# A nanobody against the strands and loops of an ABM domain

The surface this nanobody covers is a stretch of β-strands and adjoining loops, mixing hydrophobic and charged side chains, on an ABM domain-containing protein from unclassified Acidobacteriota.

Target sequence: MFGRLVTIKLKVNSAGELARINQETIVPLLHEQKGFRDESLYIAPWGSEAIAKSSWDTKEDAEAYDRMCYPKILMALATVIDGKPIVETFEFVGSGFQEAIAKAA

Starting nanobody: QVQLQESGGGLVQAGGSLRLSCAASGNTFLVLIMGWYRQAPGKEREFVASILRGGSTNYADSVKGRFTISRDNAKNTVYLQMNSLKPEDTAVYYCAVVILDLFDFLTPEDYWGQGTQVTVSS

Backbone model:
């Protein structure tokens, strides 16, 4: 299992619109991707950053998503993000989410 | 558990400078976001500045050009350099962090410091 963590700097007052785009556009696109398992959105309590986390069956599936679908995701977010999001990836080991190994991007 | 240790507050004359520090320790697998809030007497807590792991920063309009946030990822420490201080900067300053929990890897969690007093006299 492979994890993808995207840290997003938000434009002023964009947290609500981000949540809408995530639910209406991003989640449906993710469900069409091979190996997609789950996605969650966390909005920092001060409202200017968000973290989108997704989990995937394999590293190869996450990499295919990164090349083929994620650019469309970025275009959908253009009105709410400030600058380029930071993508970090993690490899999960064991029989669930009991252990994680962080990798540098 | 995560512990936040703030330091650097105090009394300073208007036009002066202070440097705040906040170190995160304990179960700090991955510190994603570090930042500062402040609360003046009789006012609501307001955002001051934040910084991402990669160094991207965000500032409240009221402090842009006067305050600089930075972080040392090896020490999990965030700094706030406050220059050209004004009486209206007087507040309790709180460190806040967003950390990826080692045991609940799928859920980011936020932690808050106890606050450090900054007083700017005329």
């Amino acid at each position: 299992m492979f994890g993808r963590l995207v840290t997003i700097k938000l434009k002023v007052n964009s947290a609500g619109e981000l949540a809408r785009i995530n639910q209406e556009t991003i989640v449906p696109l993710l469900h069409e991707q091979k190996g997609f398992r789950d996605e969650s959105l966390y909005i920092a309590p001060w409202g200017s950053e968000a973290i989108a986390k997704s989990s995937w069956d394999t590293k190869e599936d996450a990499e295919a998503y990164d090349r083929m679908c994620y650019p469309k995701i970025l275009m959908a977010l253009a009105t709410v993000i400030d600058g380029k999001p930071i993508v970090e990836t993690f490899e999960f080991v064991g029989s669930g989410f009991q252990e994680a190994i962080a990798k540098a991007a | 558990q995560v512990q936040l240790q703030e330091s650097g507050g105090g009394l300073v004359q208007a036009g002066g400078s202070l440097r705040l520090s906040c170190a995160a320790s304990g179960n700090t697998f991955l510190v994603l976001i570090m930042g500062w809030y402040r609360q003046a007497p009789g006012k609501e807590r307001e955002f001051v500045a934040s910084i991402l792991r990669g160094g991207s920063t965000n500032y409240a309009d009221s402090v842009k050009g006067r305050f600089t946030i930075s972080r040392d990822n090896a020490k999990n420490t965030v700094y706030l350099q406050m220059n050209s201080l004004k009486p209206e900067d007087t507040a309790v300053y709180y460190c806040a962090v967003v950390i990826l929990d080692l045991f609940d890897f799928l859920t980011p969690e936020d932690y808050w410091g106890q606050g450090t007093q900054v007083t700017v006299s005329s």

Every structure here, and every gain, loss or tie, is a computational estimate rather than a measurement. Numbering runs sequentially along each chain, without an antibody scheme. Each trial changes the best binder so far, the incumbent, and only improvements are carried forward.

## 1. L32Y

L32, in CDR1, rests on target L5 and I51. Bearing L32Y, the binder is predicted to bind with about unchanged strength. The tyrosine hydrogen-bonds to target T7 and E88, but packing against target L5, F90 and F92 is lost, which may cancel the benefit.

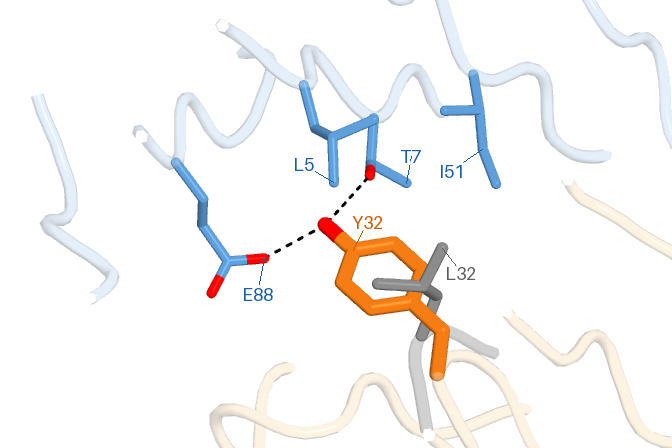
L32Y beside target L5, T7, I51 and E88, with the old side chain gray, the new one orange and target residues blue. Here and below, any dashes link polar atoms that lie close in one sampled model; the text goes by what most predictions agree on, which may be fewer bonds.

## 2. L30M, F105L and T107I

L30 in CDR1 lies against target F90; in CDR3, F105 meets target F92 and T107 grazes target K53. When L30M, F105L and T107I enter the incumbent, predicted binding declines. No reliable pose emerges, so the cause stays open.

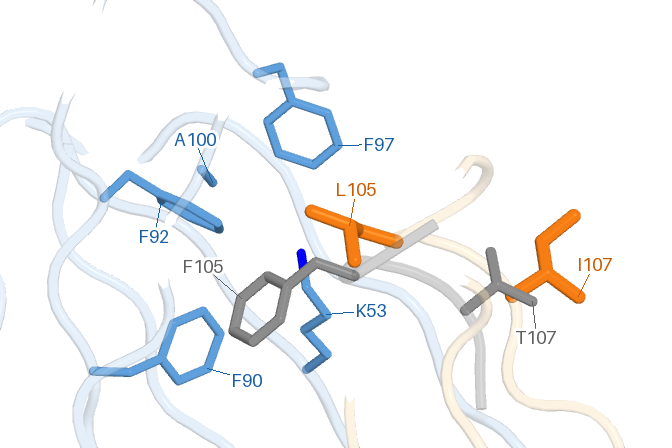
F105L and T107I with target K53, F90, F92 and F97.

## 3. G54I

G54, in CDR2, has no lasting contact with the target. Computationally, the binder carrying G54I binds comparably to the incumbent. The isoleucine reaches target I86, but the pose shifts and CDR3 trades packing on target K53 and F92 for Y42, apparently an even exchange.

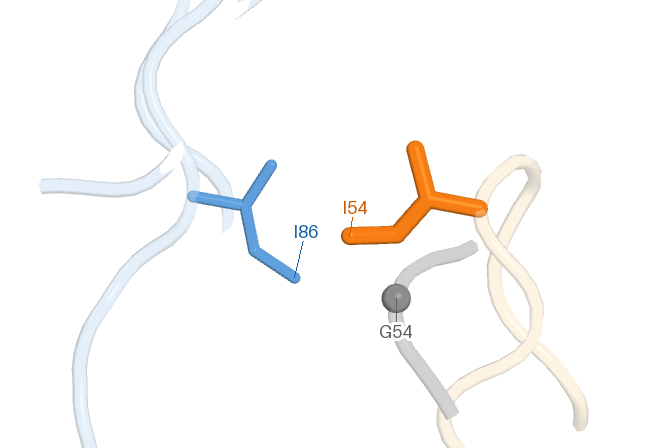
G54I with target I86.

## 4. F29W and I33R

In CDR1, F29 touches target F90 and A102, and I33 sits against target W46 and E49. The F29W/I33R variant's modelled grip is far looser than before. Its placement is uncertain; either larger side chain might crowd the interface.

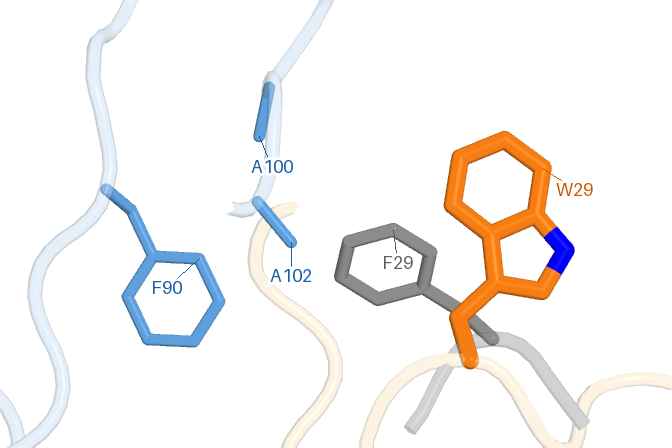
F29W, laid onto the earlier pose, with target F90, A100 and A102.

## 5. R53G

R53, in CDR2, forms a salt bridge with target E88. The predicted consequence of R53G is weakened binding. There is no dependable pose, but glycine cannot keep the charge pair and may also loosen the loop.

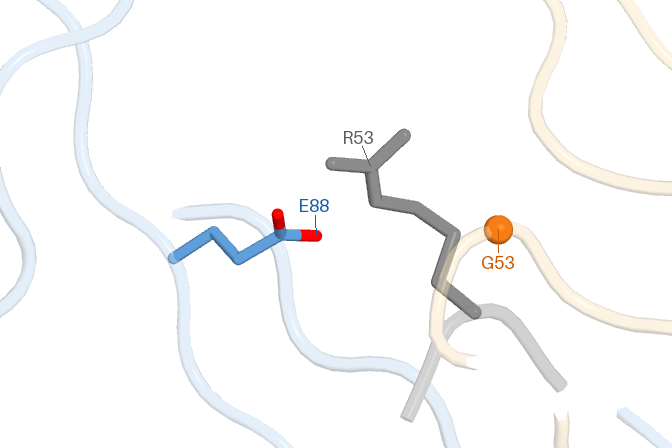
R53G with target E88.

## 6. G54D

The binder's G54 still lacks a steady partner. As a result of G54D, predicted affinity increases, and the variant becomes the incumbent. The aspartate lies against target I86, but so did isoleucine to no benefit, so that contact does not explain the gain.

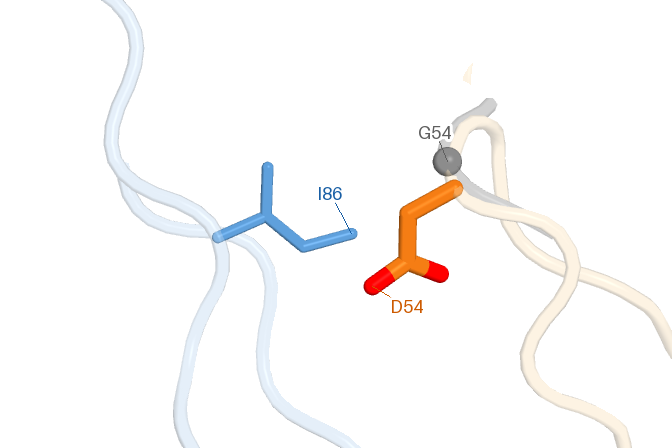
G54D with target I86.

## 7. F103A

F103, in CDR3, makes no persistent target contact. Bearing F103A, the binder is expected to bind about as strongly as before. Alanine makes none either, suggesting that the ring contributes little. The incumbent stays.

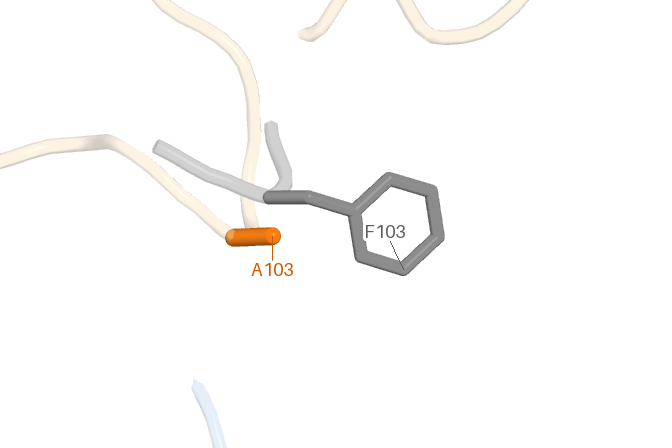
F103A, with no target residue near enough to draw.

## 8. L30E and S50N

The binder's L30 now only brushes target E88 and F90, while S50 in CDR2 hydrogen-bonds to target E49. When L30E and S50N are introduced, computed binding declines sharply. The asparagine keeps that bond, but the glutamate settles on target F90 close to target E99, and binder T57 loses its backbone hydrogen bond with target K9. Charge repulsion is plausible, though neither change is tested alone.

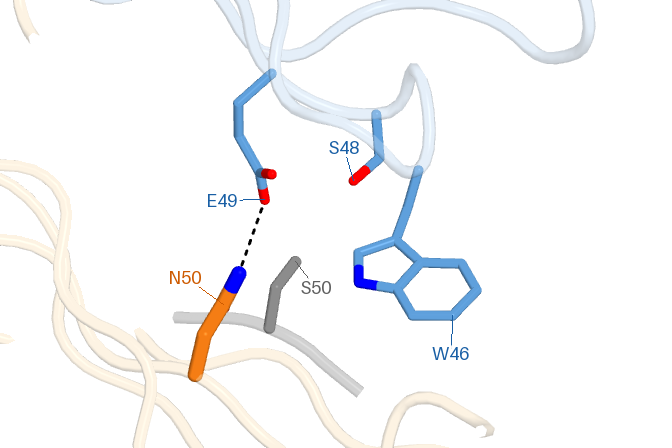
S50N with target W46, S48 and E49.

## 9. L32Y, I33W and F105Y

Binder L32 and I33 together cover target L5, W46, E49 and I51; binder F105 touches target F92 and has a backbone hydrogen bond to K53. Computationally, the binder carrying L32Y, I33W and F105Y binds far less favorably than the incumbent, with no trustworthy pose. L32Y alone was tolerated earlier, so suspicion falls on the other changes or their combined bulk.

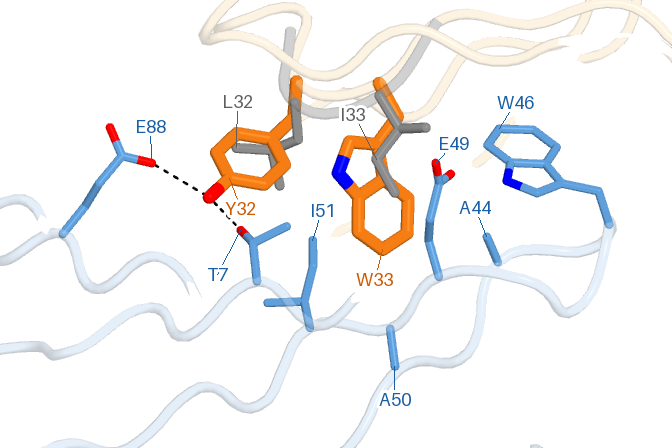
I33W and L32Y with target T7, W46, E49, I51 and E88.

## 10. R53H and D54M

In CDR2, R53 pairs with target E88 and D54 leans on target I86. The R53H/D54M variant's predicted grip is much looser than before. The pose is unresolved, but histidine, shorter and mostly neutral, probably gives up the salt bridge. Removing the aspartate may add to the cost.

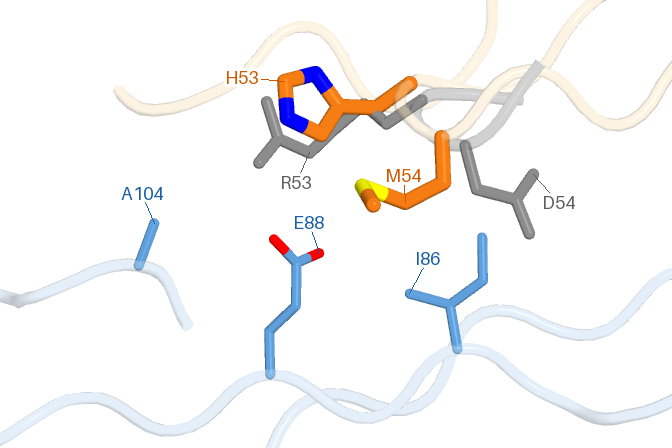
D54M and R53H, laid onto the earlier pose, with target I86, E88 and A104.

## 11. L100I

L100, in CDR3, contacts target L5. The computed consequence of L100I is strengthened binding, and the change is kept. Isoleucine holds on to target L5 and also meets K53, so branching nearer the backbone may fit these strands better.

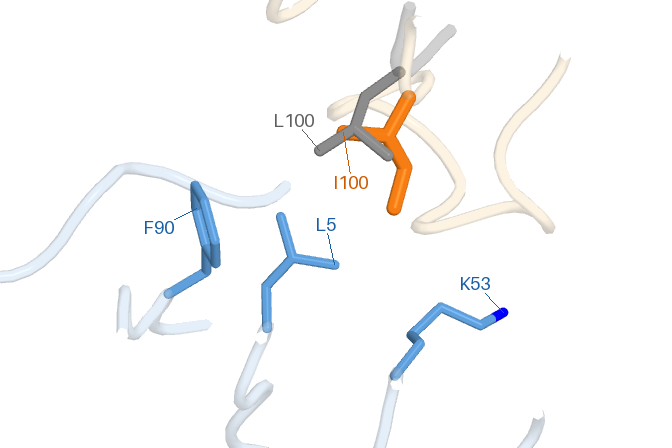
L100I with target L5, K53 and F90.

## 12. D110F

D110, in CDR3, hydrogen-bonds to target Y42 and rests on P45. As a result of D110F, modelled affinity decreases. The ring spreads along the target from Y42 to W46, but the hydrogen bond goes, binder V98 leaves target Y42, and binder R53 stops packing against target E88. In this setting, the losses seem to outweigh the added surface.

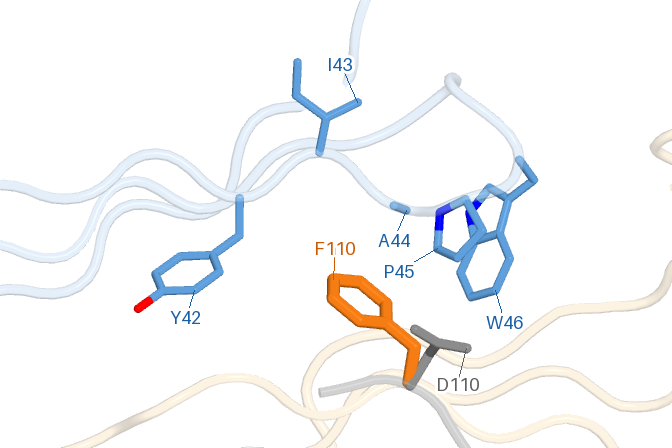
D110F with target Y42, I43, A44, P45 and W46.

## 13. I33V and F105Y

Binder I33 touches target T7, W46 and E49, and binder F105 now nestles among target G3, K53, F90 and F97. Bearing I33V and F105Y, the binder is predicted to bind less strongly. Valine no longer reaches target T7, and tyrosine keeps only the backbone bond to target K53. Either loss of packing could be responsible.

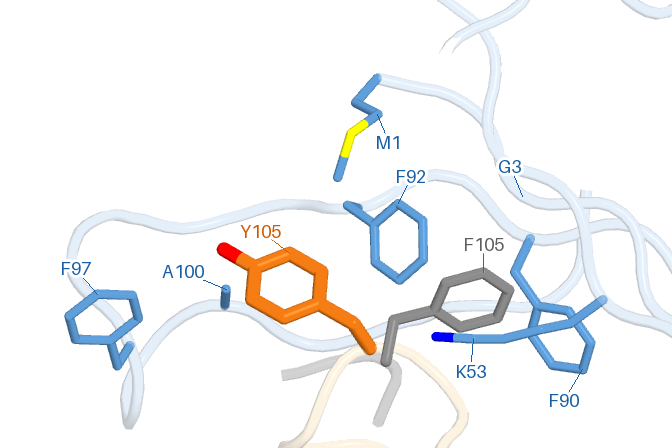
F105Y with target G3, K53, F90 and F97.

## 14. I33L, F105T and D110Y

Binder I33 and F105 start from those same contacts, and D110 from its bond to target Y42. When I33L, F105T and D110Y enter the incumbent, predicted binding falls steeply. Leucine retains only target E49, threonine only the backbone bond, and tyrosine lies along target A44, P45 and W46 without bonding to Y42. The damage may well be cumulative.

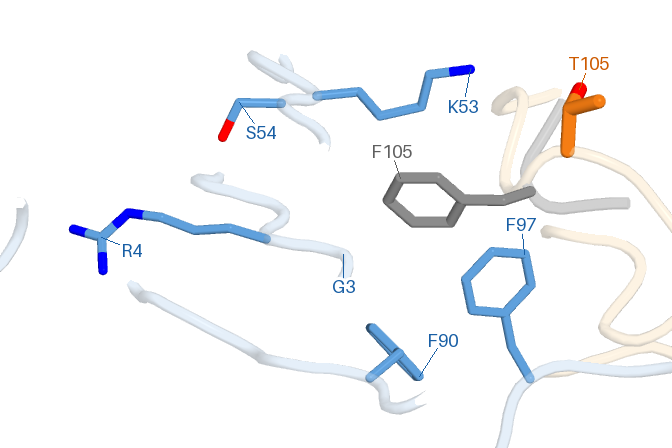
F105T with target G3, K53, F90 and F97.

## 15. V98I

V98, in CDR3, sits against target Y42 and W46. Computationally, the binder carrying V98I is on a par with the incumbent, which stays. Isoleucine also reaches target A44, seemingly too small an addition to matter alone.

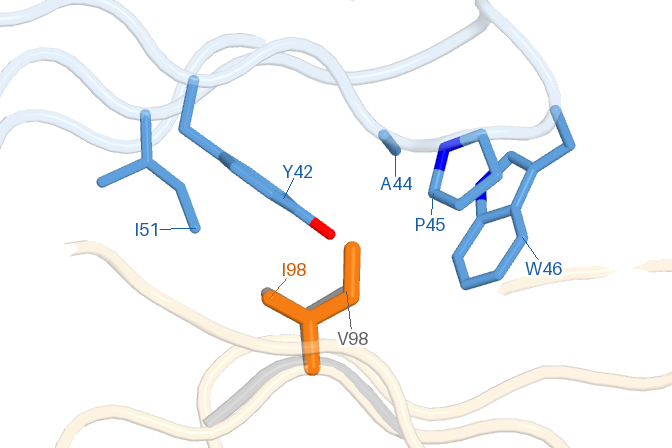
V98I with target Y42, A44 and W46.

## 16. F103A and T107D

In CDR3, F103 skims target S95 and G96, and T107 hardly reaches target S40, Y42 and K53. The F103A/T107D variant's modelled grip is tighter than before, and both changes are kept. The alanine stays peripheral, while the aspartate hydrogen-bonds to target S40 and forms a salt bridge with K53. Since F103A alone was neutral in an earlier incumbent, these polar contacts are the likelier cause.

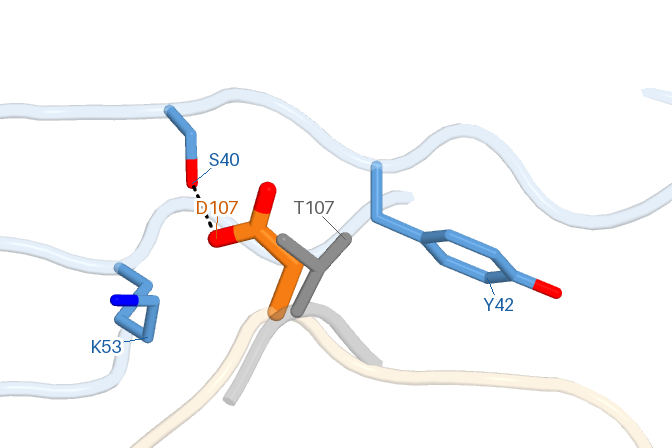
T107D with target S40, Y42 and K53.

## 17. L102E

L102, in CDR3, lies on target F90 and F97, with a backbone-to-backbone hydrogen bond to the latter. The expected consequence of L102E is weakened binding. Glutamate holds no stable contact, presumably because a carboxylate prefers water to this aromatic patch. Binder F29 picks up target F90 without making up the loss.

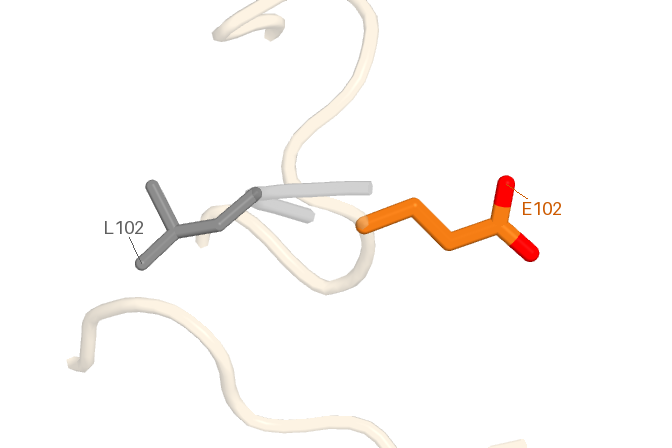
L102E, with the old binder laid onto the new pose and no target residue near enough to draw.

## 18. L32F and F105Q

Binder L32 contacts target L5 and I51, while binder F105 sits among target G3, L5, K53, F90 and F97. As a result of L32F and F105Q, predicted affinity decreases. The new phenylalanine adds target E88 and F90, but glutamine keeps only the backbone bond, and binder D107 loses its bond to target S40. Binder L106 takes up target L5, F90 and F97, perhaps an inadequate substitute for the missing ring.

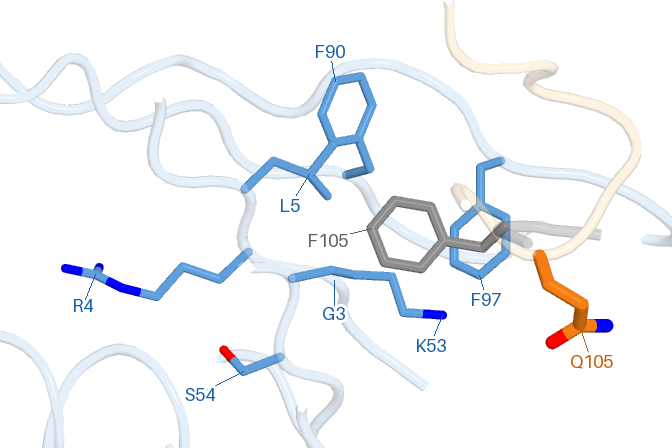
F105Q with target G3, L5, K53, F90 and F97.

## 19. V98I, L106R and D110F

In CDR3, V98 touches target Y42, L106 grazes target K53, and D110 still bonds to target Y42. Bearing V98I, L106R and D110F, the binder is predicted to bind more strongly, and all three are kept. Isoleucine meets target Y42, A44 and W46, phenylalanine covers target P45 and W46, and binder S50 also gains that tryptophan. The arginine merely brushes target K53.

Earlier, V98I alone was neutral and D110F alone unfavorable. Isoleucine may preserve the packing on target Y42 that valine lost beside the phenylalanine, but the arginine or the newer incumbent could also matter.

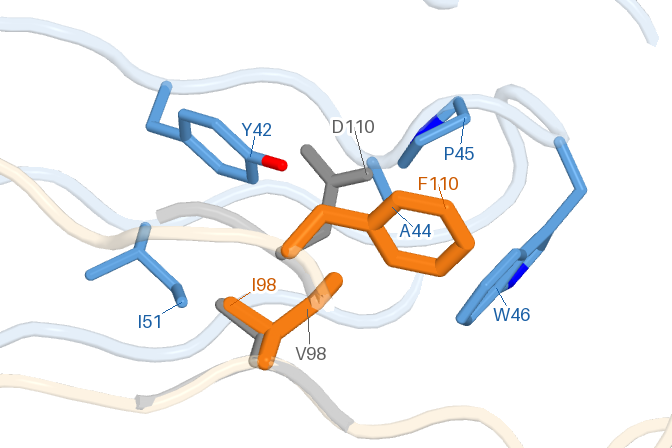
V98I and D110F with target Y42, A44, P45 and W46.

## What this target wants

The best design comes from trial 19 and carries G54D, V98I, L100I, F103A, L106R, T107D and D110F. It is predicted to bind far better than the start, through a confidently modelled interface.

Final sequence: QVQLQESGGGLVQAGGSLRLSCAASGNTFLVLIMGWYRQAPGKEREFVASILRDGSTNYADSVKGRFTISRDNAKNTVYLQMNSLKPEDTAVYYCAVIIIDLADFRDPEFYWGQGTQVTVSS

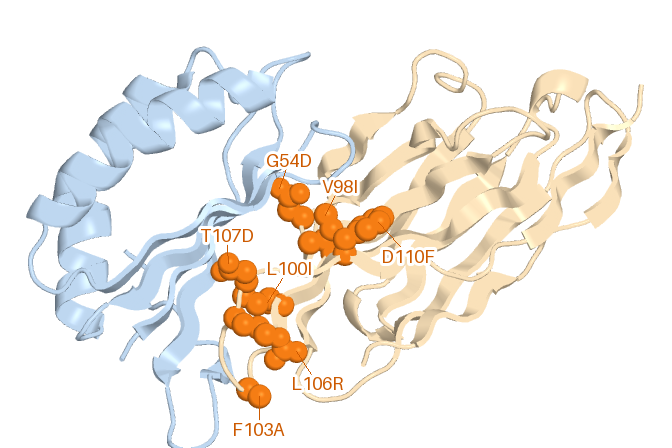
The final complex, target pale blue and binder pale orange, with side chains that differ from the start as orange spheres.

The predictions favor hydrophobic cover over two patches. Around target Y42, P45 and W46, the binder supplies I33, I98, P108 and F110, along with framework Y37 and F47. Across target L5, I51, F90 and F97, it supplies L30, L32, I100, L102 and F105.

They also favor matched polar partners: binder R53 with target E88, binder D107 with target K53 and S40, and hydrogen bonds from binder S50, T57 and N58 to target E49, K9 and S48. Aspartate is preferred at binder position 54, for unclear reasons, and position 103 needs no ring.

They argue against removing binder R53 or placing an acid by the aromatic patch, at binder position 102 and possibly 30. Every variant replacing binder I33 or F105 fares worse, though always alongside other changes. Extra contact alone is a poor guide: phenylalanine at binder position 110 adds packing yet loses by itself, and is favored only in combination.